Student: The target is an SKP1-like protein from Petrosaviidae: MSPEASKKLEPPKMVVLRAYGGAEFEVDVVVASQSGTIKNMIDDGWSVESGVPLPNVEGPVLAKMVEYWKRHVEGGGEEELKEWDKGFVEREKQDLLVITMAAHYLDSQPLFELCCQAVADTIKDMAVEDVREYFGIENDFTPEEERKMRVAHSWAFQ

The starting minibinder is: MSKTEGYRELAHALLKAAAIAIIKEKNISSEERERLLAKVDELREELRRLDREGVEDPRAYFEITRKLFDIAQEYEEIRAAARAR

Predicted complex (target, then binder):
């Protein structure tokens, strides 16, 4: 019996993902490869020592994406995965739009489509004013700034 | 609310958010801003056409959303290049 020999011969199985702000995540390459963008960076020679920089993704968002990738690498029955996905988007409601943008940026198409569906489902029962708040469409402008912006693109400000 | 209506409202909300973000961005050139807003305006016209025609196909509205995220990615790439000086 030589179980230790297989460990010595195995290639590196881990990669470090570095989020905006410096948070780092050591993950299996198989898990990280659920992102087409990260997979391409790994194939281009990024490694554990150099890390894979993800400057447009904050640490908390990346953590949630890694959770999704791990679950989908583990796999399972179609119904079981659908129920897990339903729970995921419910738990992550507060960050759904940010996760959606990150999934698009990282070429994580199944996650992107899941998130778009969940955002659509979330807003379908909201009143208009609640939809504005959900997307962060707030009036941060001074009255003068608002006037200028409304003249150029009035349709965006309703 | 139907699935089509959900994607319709998503597309409308994302259009407004994209336009506001591009308008507020101080760190891109006016040429870059005009180019990005022109793309948003084209998608707005397509979305308004779907609304006028009463399209009952969620894929049509989802395609607007996909294209909006392409614009958002281009916007973020421009911002990242500006910050990398």

Tutor: All structures and binding effects here are computed predictions, not experimental measurements.

Student: Is Met1Gln with Phe62Lys expected to increase the binder's affinity?

Tutor: No, little change is expected, so the reference stays. Gln1 gives up methionine's contact with target Lys124. In helix 3, Phe62 lies against target Phe112, Glu113 and Cys116, whereas Lys62 forms a salt bridge with Glu113. That charge pair may help offset the lost packing.

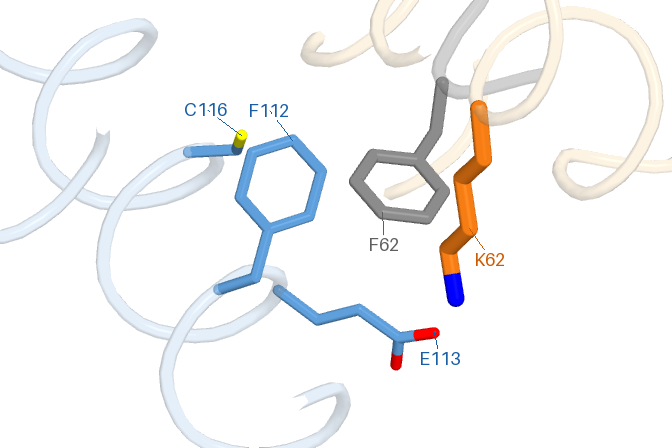
Phe62Lys is shown with the old side chain gray, the new one orange, and target Phe112, Glu113 and Cys116 blue. In every panel, a dashed line is a polar contact in that particular model; the description keeps to bonds found in a majority of the models.

Student: Would ordering Lys16Met give me a better binder?

Tutor: Yes, a far better one is predicted, and it becomes the reference. This helix 1 side chain leaves target Trp155 for Val128 and Val131. Methionine is flexible and uncharged, which plausibly suits those nonpolar valines.

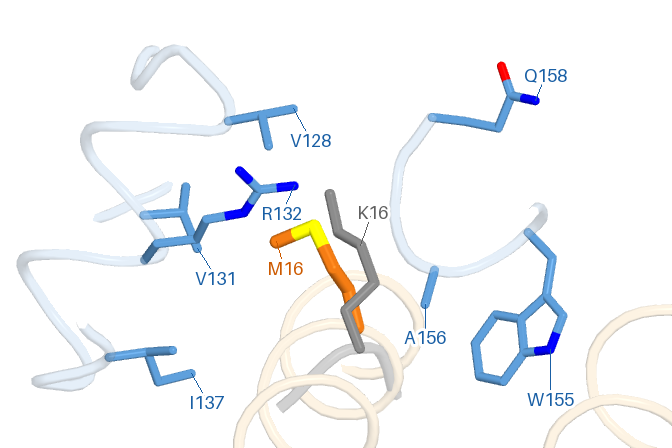
Lys16Met is shown with target Val128, Val131 and Trp155.

Student: Is the Lys26Arg mutant a stronger binder?

Tutor: No, it is predicted to bind about as well, and is not kept. The loop lysine only grazes target Glu145, and arginine only brushes Asp140 and Glu145. The charge is unchanged, and neither makes a firm pair.

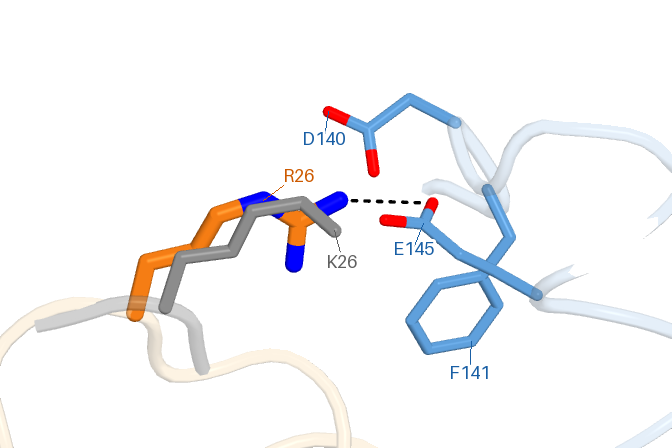
Lys26Arg is shown with target Asp140 and Glu145.

Student: Is Glu9Leu with Ile23Phe expected to increase affinity?

Tutor: Yes, a large increase is expected, and both helix 1 substitutions join the reference. Glu9 hardly reaches target Lys124, while Leu9 settles against Ala120, Ile123 and Lys124. Position 23 keeps target Met149 and trades Phe141 and His153 for Lys148. Added nonpolar packing may explain the gain, but neither substitution can be credited alone.

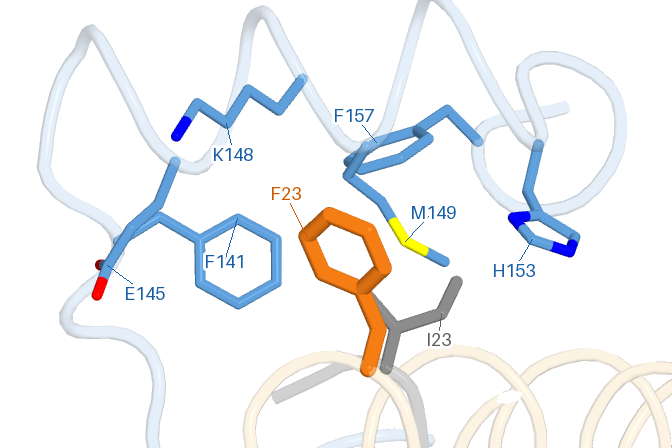
Ile23Phe is shown with target Phe141, Lys148, Met149 and His153.

Student: Would ordering Tyr7Lys, Leu15Val and Lys24Leu together give me a better binder?

Tutor: No, a far worse one is predicted. In the reference's helix 1, Tyr7 touches target Cys116, Leu15 touches Trp155, and Lys24 bonds to Asp140 and the Glu138 backbone. Leucine cannot make those polar bonds, but the mutant has no reliable placement on the target, so the cause is uncertain.

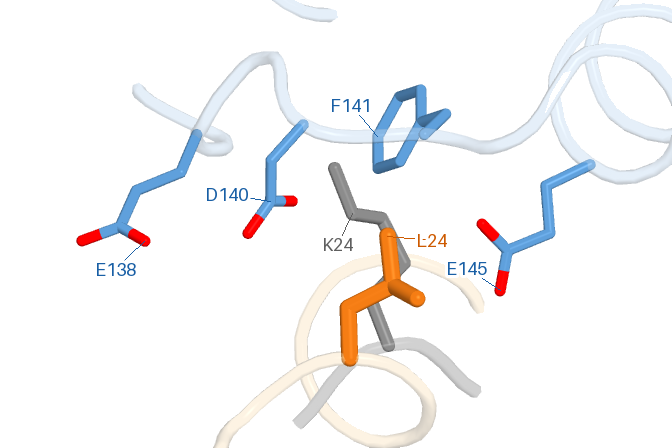
Lys24Leu is shown with target Glu138, Asp140 and Phe141.

Student: Is the Leu9Lys mutant a stronger binder?

Tutor: No, it is predicted to be weaker, so Leu9 stays. Lysine still meets target Ile123 and Lys124 and adds hydrogen bonds to the Lys124 and Met126 backbone, but loses Ala120. The binder's N-terminus also sheds contacts. The new bonds apparently do not repay the loss of nonpolar packing.

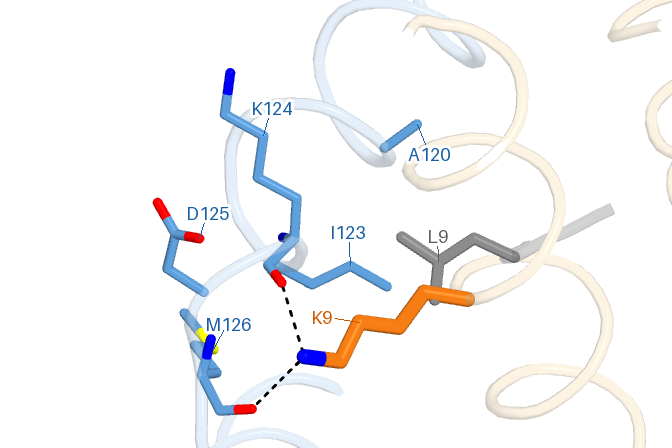
Leu9Lys is shown with target Ala120, Ile123, Lys124 and Met126.

Student: Is Leu10Ile with Arg44Phe expected to increase affinity?

Tutor: No, a large decrease is expected. Leu10 in helix 1 rests on target Cys116 and Val119, and Arg44 in helix 2 lies against target Trp155. Altered branching or a rigid ring might fit poorly, but without a dependable bound structure, neither can be singled out.

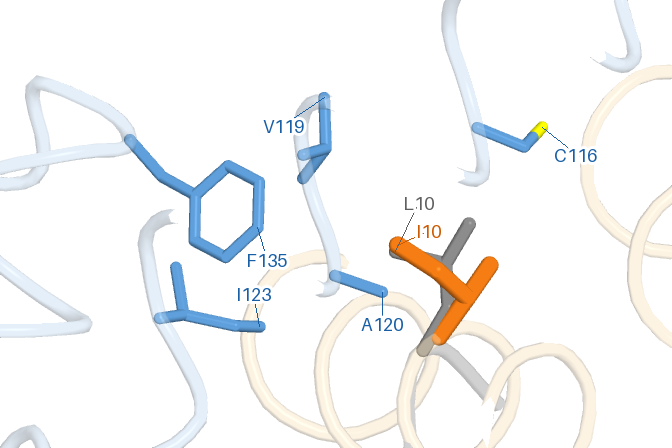
Leu10Ile is shown with target Cys116 and Val119.

Student: Would ordering Arg66Thr improve on what I have?

Tutor: No, the prediction is a far worse binder. Arg66 in helix 3 only skims target His104, and threonine skims His104 and Phe112. These contacts do not explain so large a loss.

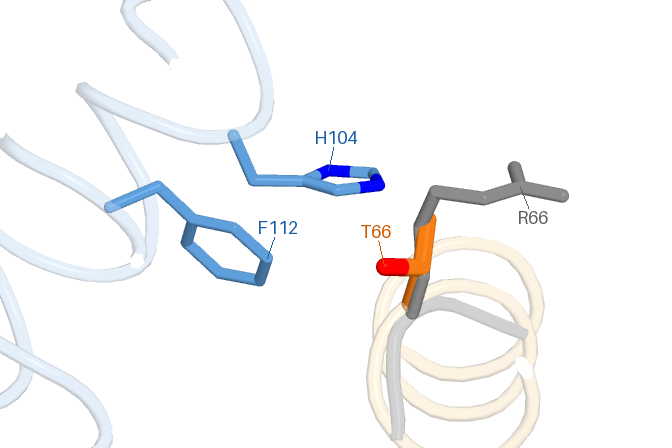
Arg66Thr is shown with target His104 and Phe112.

Student: Is the mutant with Ser2Ala and Lys3Pro a stronger binder?

Tutor: No, it is predicted to be much weaker. Position 2 stays marginal to the interface, but position 3 loses its backbone hydrogen bond to target Gln117, and binder Met1 leaves target Ala120 and Asp121. Proline lacks a backbone NH and serine can cap a helix, so either change might disturb the start of helix 1.

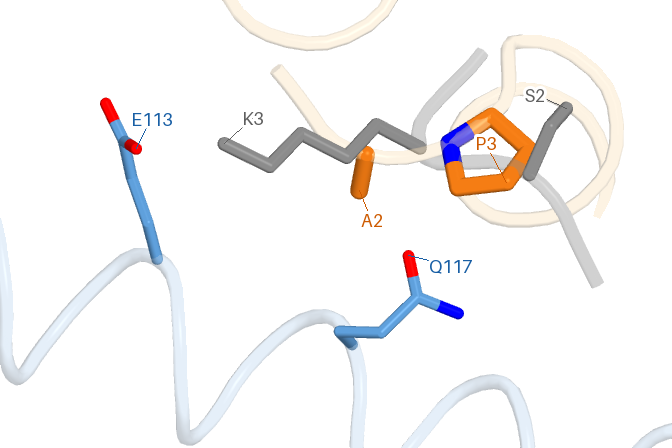
Ser2Ala and Lys3Pro are shown with target Glu113 and Gln117.

Student: Are Gly6Lys, Met16Lys and Lys26Arg together expected to increase affinity?

Tutor: Yes, an increase is expected, and this mutant becomes the reference. Where Gly6 makes little contact, Lys6 lies along target Gln117 and Ala120 and forms a salt bridge with Asp121. Position 16 trades target Val131 and Arg132 for Trp155 and a hydrogen bond to the Gln158 backbone. Arg26, unlike the lysine, pairs with target Glu145. Since Lys26Arg alone is neutral and methionine beats lysine at 16 earlier, Lys6 is a plausible contributor, but it is not isolated.

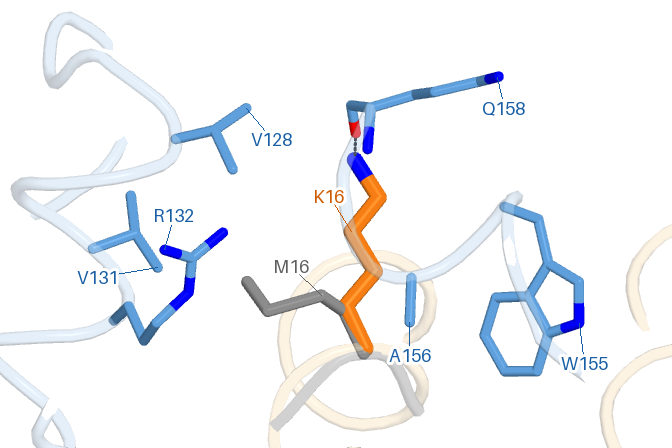
Met16Lys is shown with target Val131, Arg132, Trp155 and Gln158.

Student: Would ordering Arg26Asn, Phe69Asp and Asp70Tyr together give me a better binder?

Tutor: No, a far worse one is predicted, with no trustworthy bound arrangement. In the reference, Arg26 pairs with target Glu145, Phe69 in helix 3 nestles among target Thr100, Met101, His104 and Phe112, and Asp70 hydrogen-bonds to that histidine. Burying a charge in place of the ring is probably costly, though all three substitutions may matter.

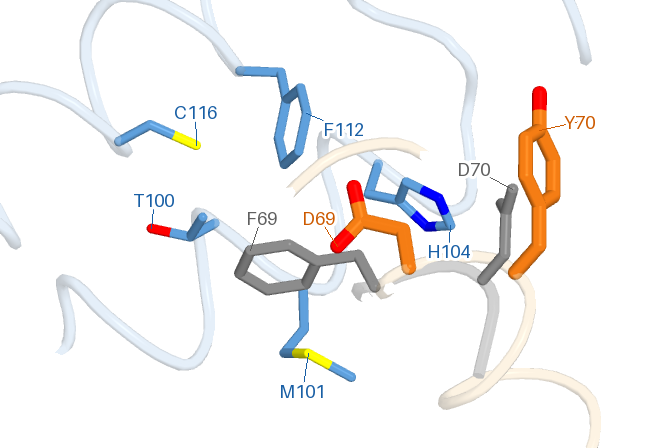
Phe69Asp and Asp70Tyr are laid onto the reference pose beside target Thr100, Met101, His104 and Phe112.

Student: Is the Leu10Val mutant a stronger binder?

Tutor: No, it is modelled as weaker. Valine keeps target Val119 but exchanges Cys116 for Ala120, and binder Leu14 loses target Phe135. Leucine's longer reach seems to fit this nonpolar patch better.

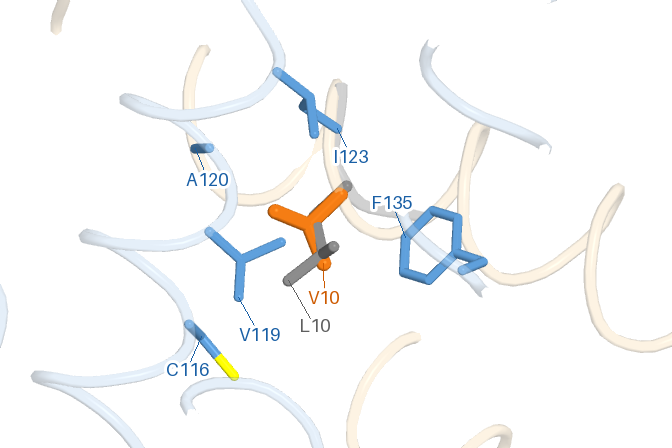
Leu10Val is shown with target Cys116, Val119, Ala120 and Phe135.

Student: Are Leu10Glu, Ala13Arg and Gln73Ile together expected to increase affinity?

Tutor: No, a large decrease is expected, and the binder shifts on the target. Glu10 loses target Val119 and bonds to the Gln117 backbone. Position 13 leaves target Phe135 and forms a salt bridge with Asp121, while position 73 swaps a hydrogen bond to target His104 for contact with Tyr105. Two new charges on helix 1's nonpolar face may drive the shift.

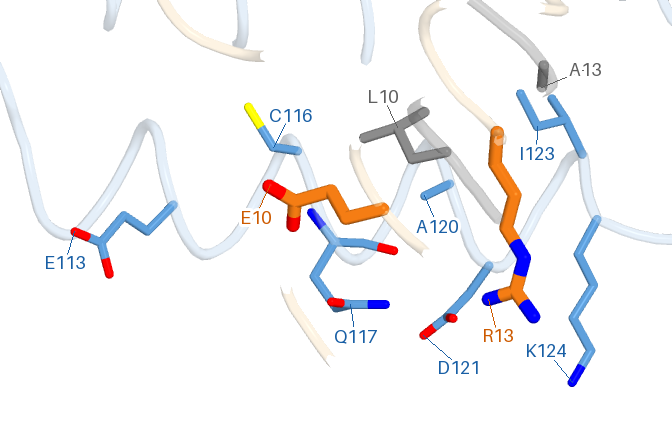
Leu10Glu and Ala13Arg are shown with target Cys116, Gln117 and Asp121.

Student: Would ordering Lys6Leu, Asp41Tyr and Phe69Met together give me a better binder?

Tutor: No, it is predicted to be far worse. Leu6 cannot keep the salt bridge to target Asp121, and Met69 loses the ring's contact with target Thr100. In helix 2, Tyr41 retains a hydrogen bond to target His153 and adds one to Trp155. The losses may outweigh that addition, but their shares are unknown.

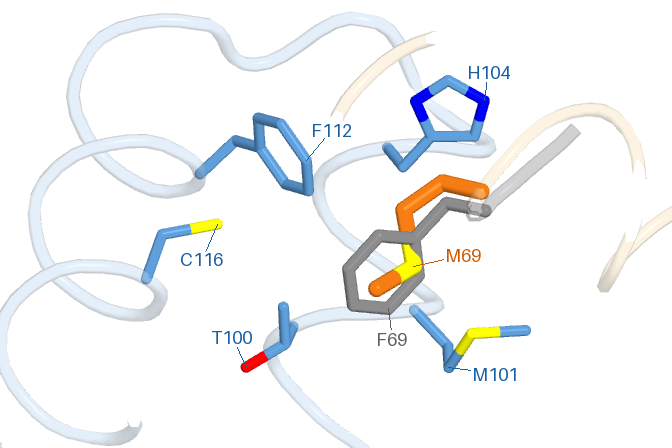
Phe69Met is shown with target Thr100, Met101, His104 and Phe112.

Student: Is the mutant with Lys3Tyr, Leu10Lys and Lys24Asn a stronger binder?

Tutor: No, it is computed to be much weaker. Position 3 lets go of target Gln117, and position 10 turns from target Val119 toward Gln117 and Ala120. Asn24 hydrogen-bonds to target Arg132, giving up lysine's links to Glu138, Asp140 and Phe141. A charge in a nonpolar site and a broken salt bridge could both contribute.

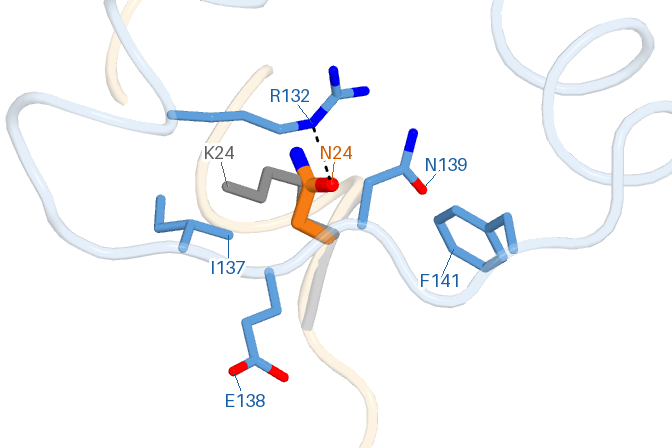
Lys24Asn is shown near target Arg132, Ile137 and Glu138, with the reference laid onto the mutant's pose.

Student: Is Lys16Ile expected to increase affinity?

Tutor: No, a large decrease is expected. Isoleucine keeps only target Ala156, losing Trp155 and the Gln158 backbone bond without reaching the valines that methionine finds. This position seems to suit a long, unbranched chain more than nonpolar character as such.

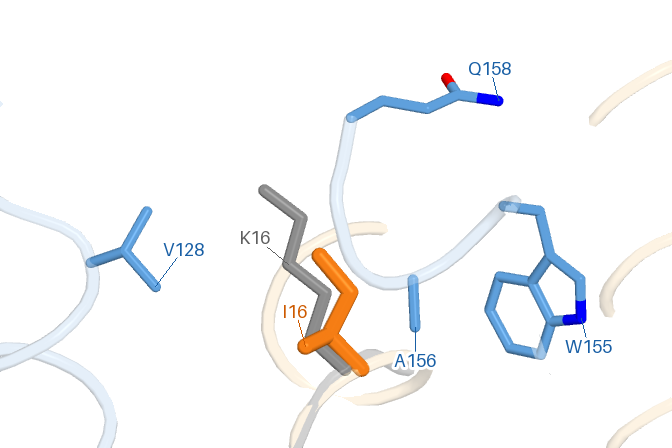
Lys16Ile is shown with target Trp155, Ala156 and Gln158.

Student: Would ordering Leu10Gln with Phe69Tyr give me a better binder?

Tutor: No, a far worse one is predicted, so the reference stands. Gln10 leaves target Val119 and hydrogen-bonds to Gln117, while Tyr69 keeps phenylalanine's partners and adds target Cys116. The binder moves, shedding contacts near its N-terminus. Polarity at position 10 is a plausible cause, though the tyrosine hydroxyl may also matter.

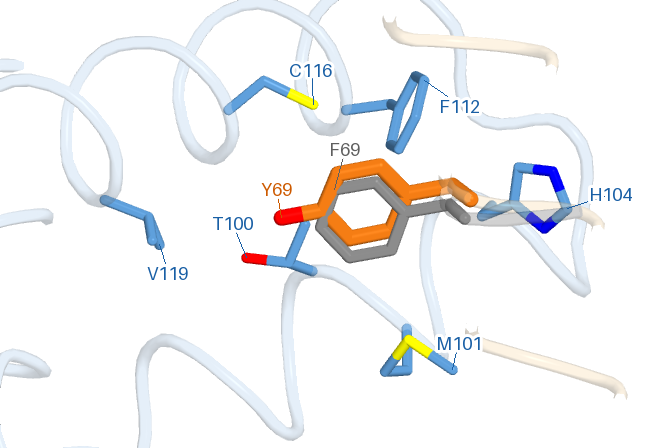
Phe69Tyr is shown with target Met101, His104, Phe112 and Cys116.

Student: Which design is best overall?

Tutor: The one carrying Gly6Lys, Glu9Leu, Ile23Phe and Lys26Arg, with position 16 back at lysine. Its interface is confidently modelled, and it is predicted to bind far better than the start: MSKTEKYRLLAHALLKAAAIAIFKERNISSEERERLLAKVDELREELRRLDREGVEDPRAYFEITRKLFDIAQEYEEIRAAARAR

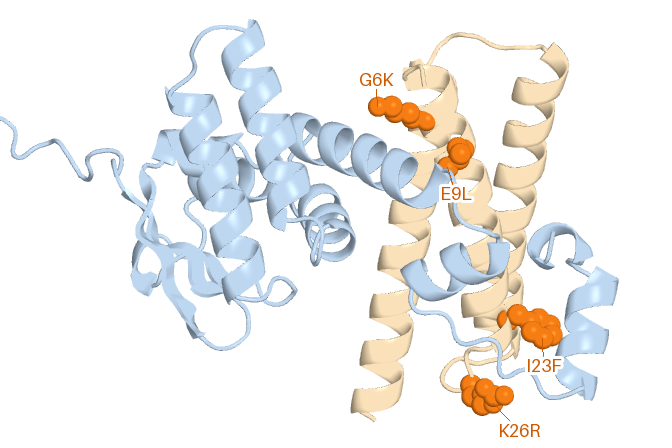
The final complex shows the target pale blue, the binder pale orange, and side chains that differ from the start as orange spheres.

Student: What does this target want from a binder?

Tutor: The predictions favor a nonpolar face on helix 1, with Leu9 and Leu10 against the target helix spanning Cys116 to Lys124, Ala13 and Leu14 on target Phe135, and Phe23 on target Met149. Around it, they favor positive Lys6, Lys24 and Arg26 opposite target Asp121, Asp140 and Glu145, and a long, flexible lysine or methionine at 16. On helix 3, they favor Phe69 beside target His104 and Phe112, and keeping Arg66, for unclear reasons. Single substitutions support the choices at 9, 10, 16 and 66; the rest rely on combined mutants or contacts.

The predictions disfavor shortening Leu10, lysine at 9 and isoleucine at 16. Less certainly, they argue against polar residues at 10, proline at 3, and replacing Lys24 or Phe69. A new hydrogen bond seems a poor trade here when it costs well-fitted nonpolar packing.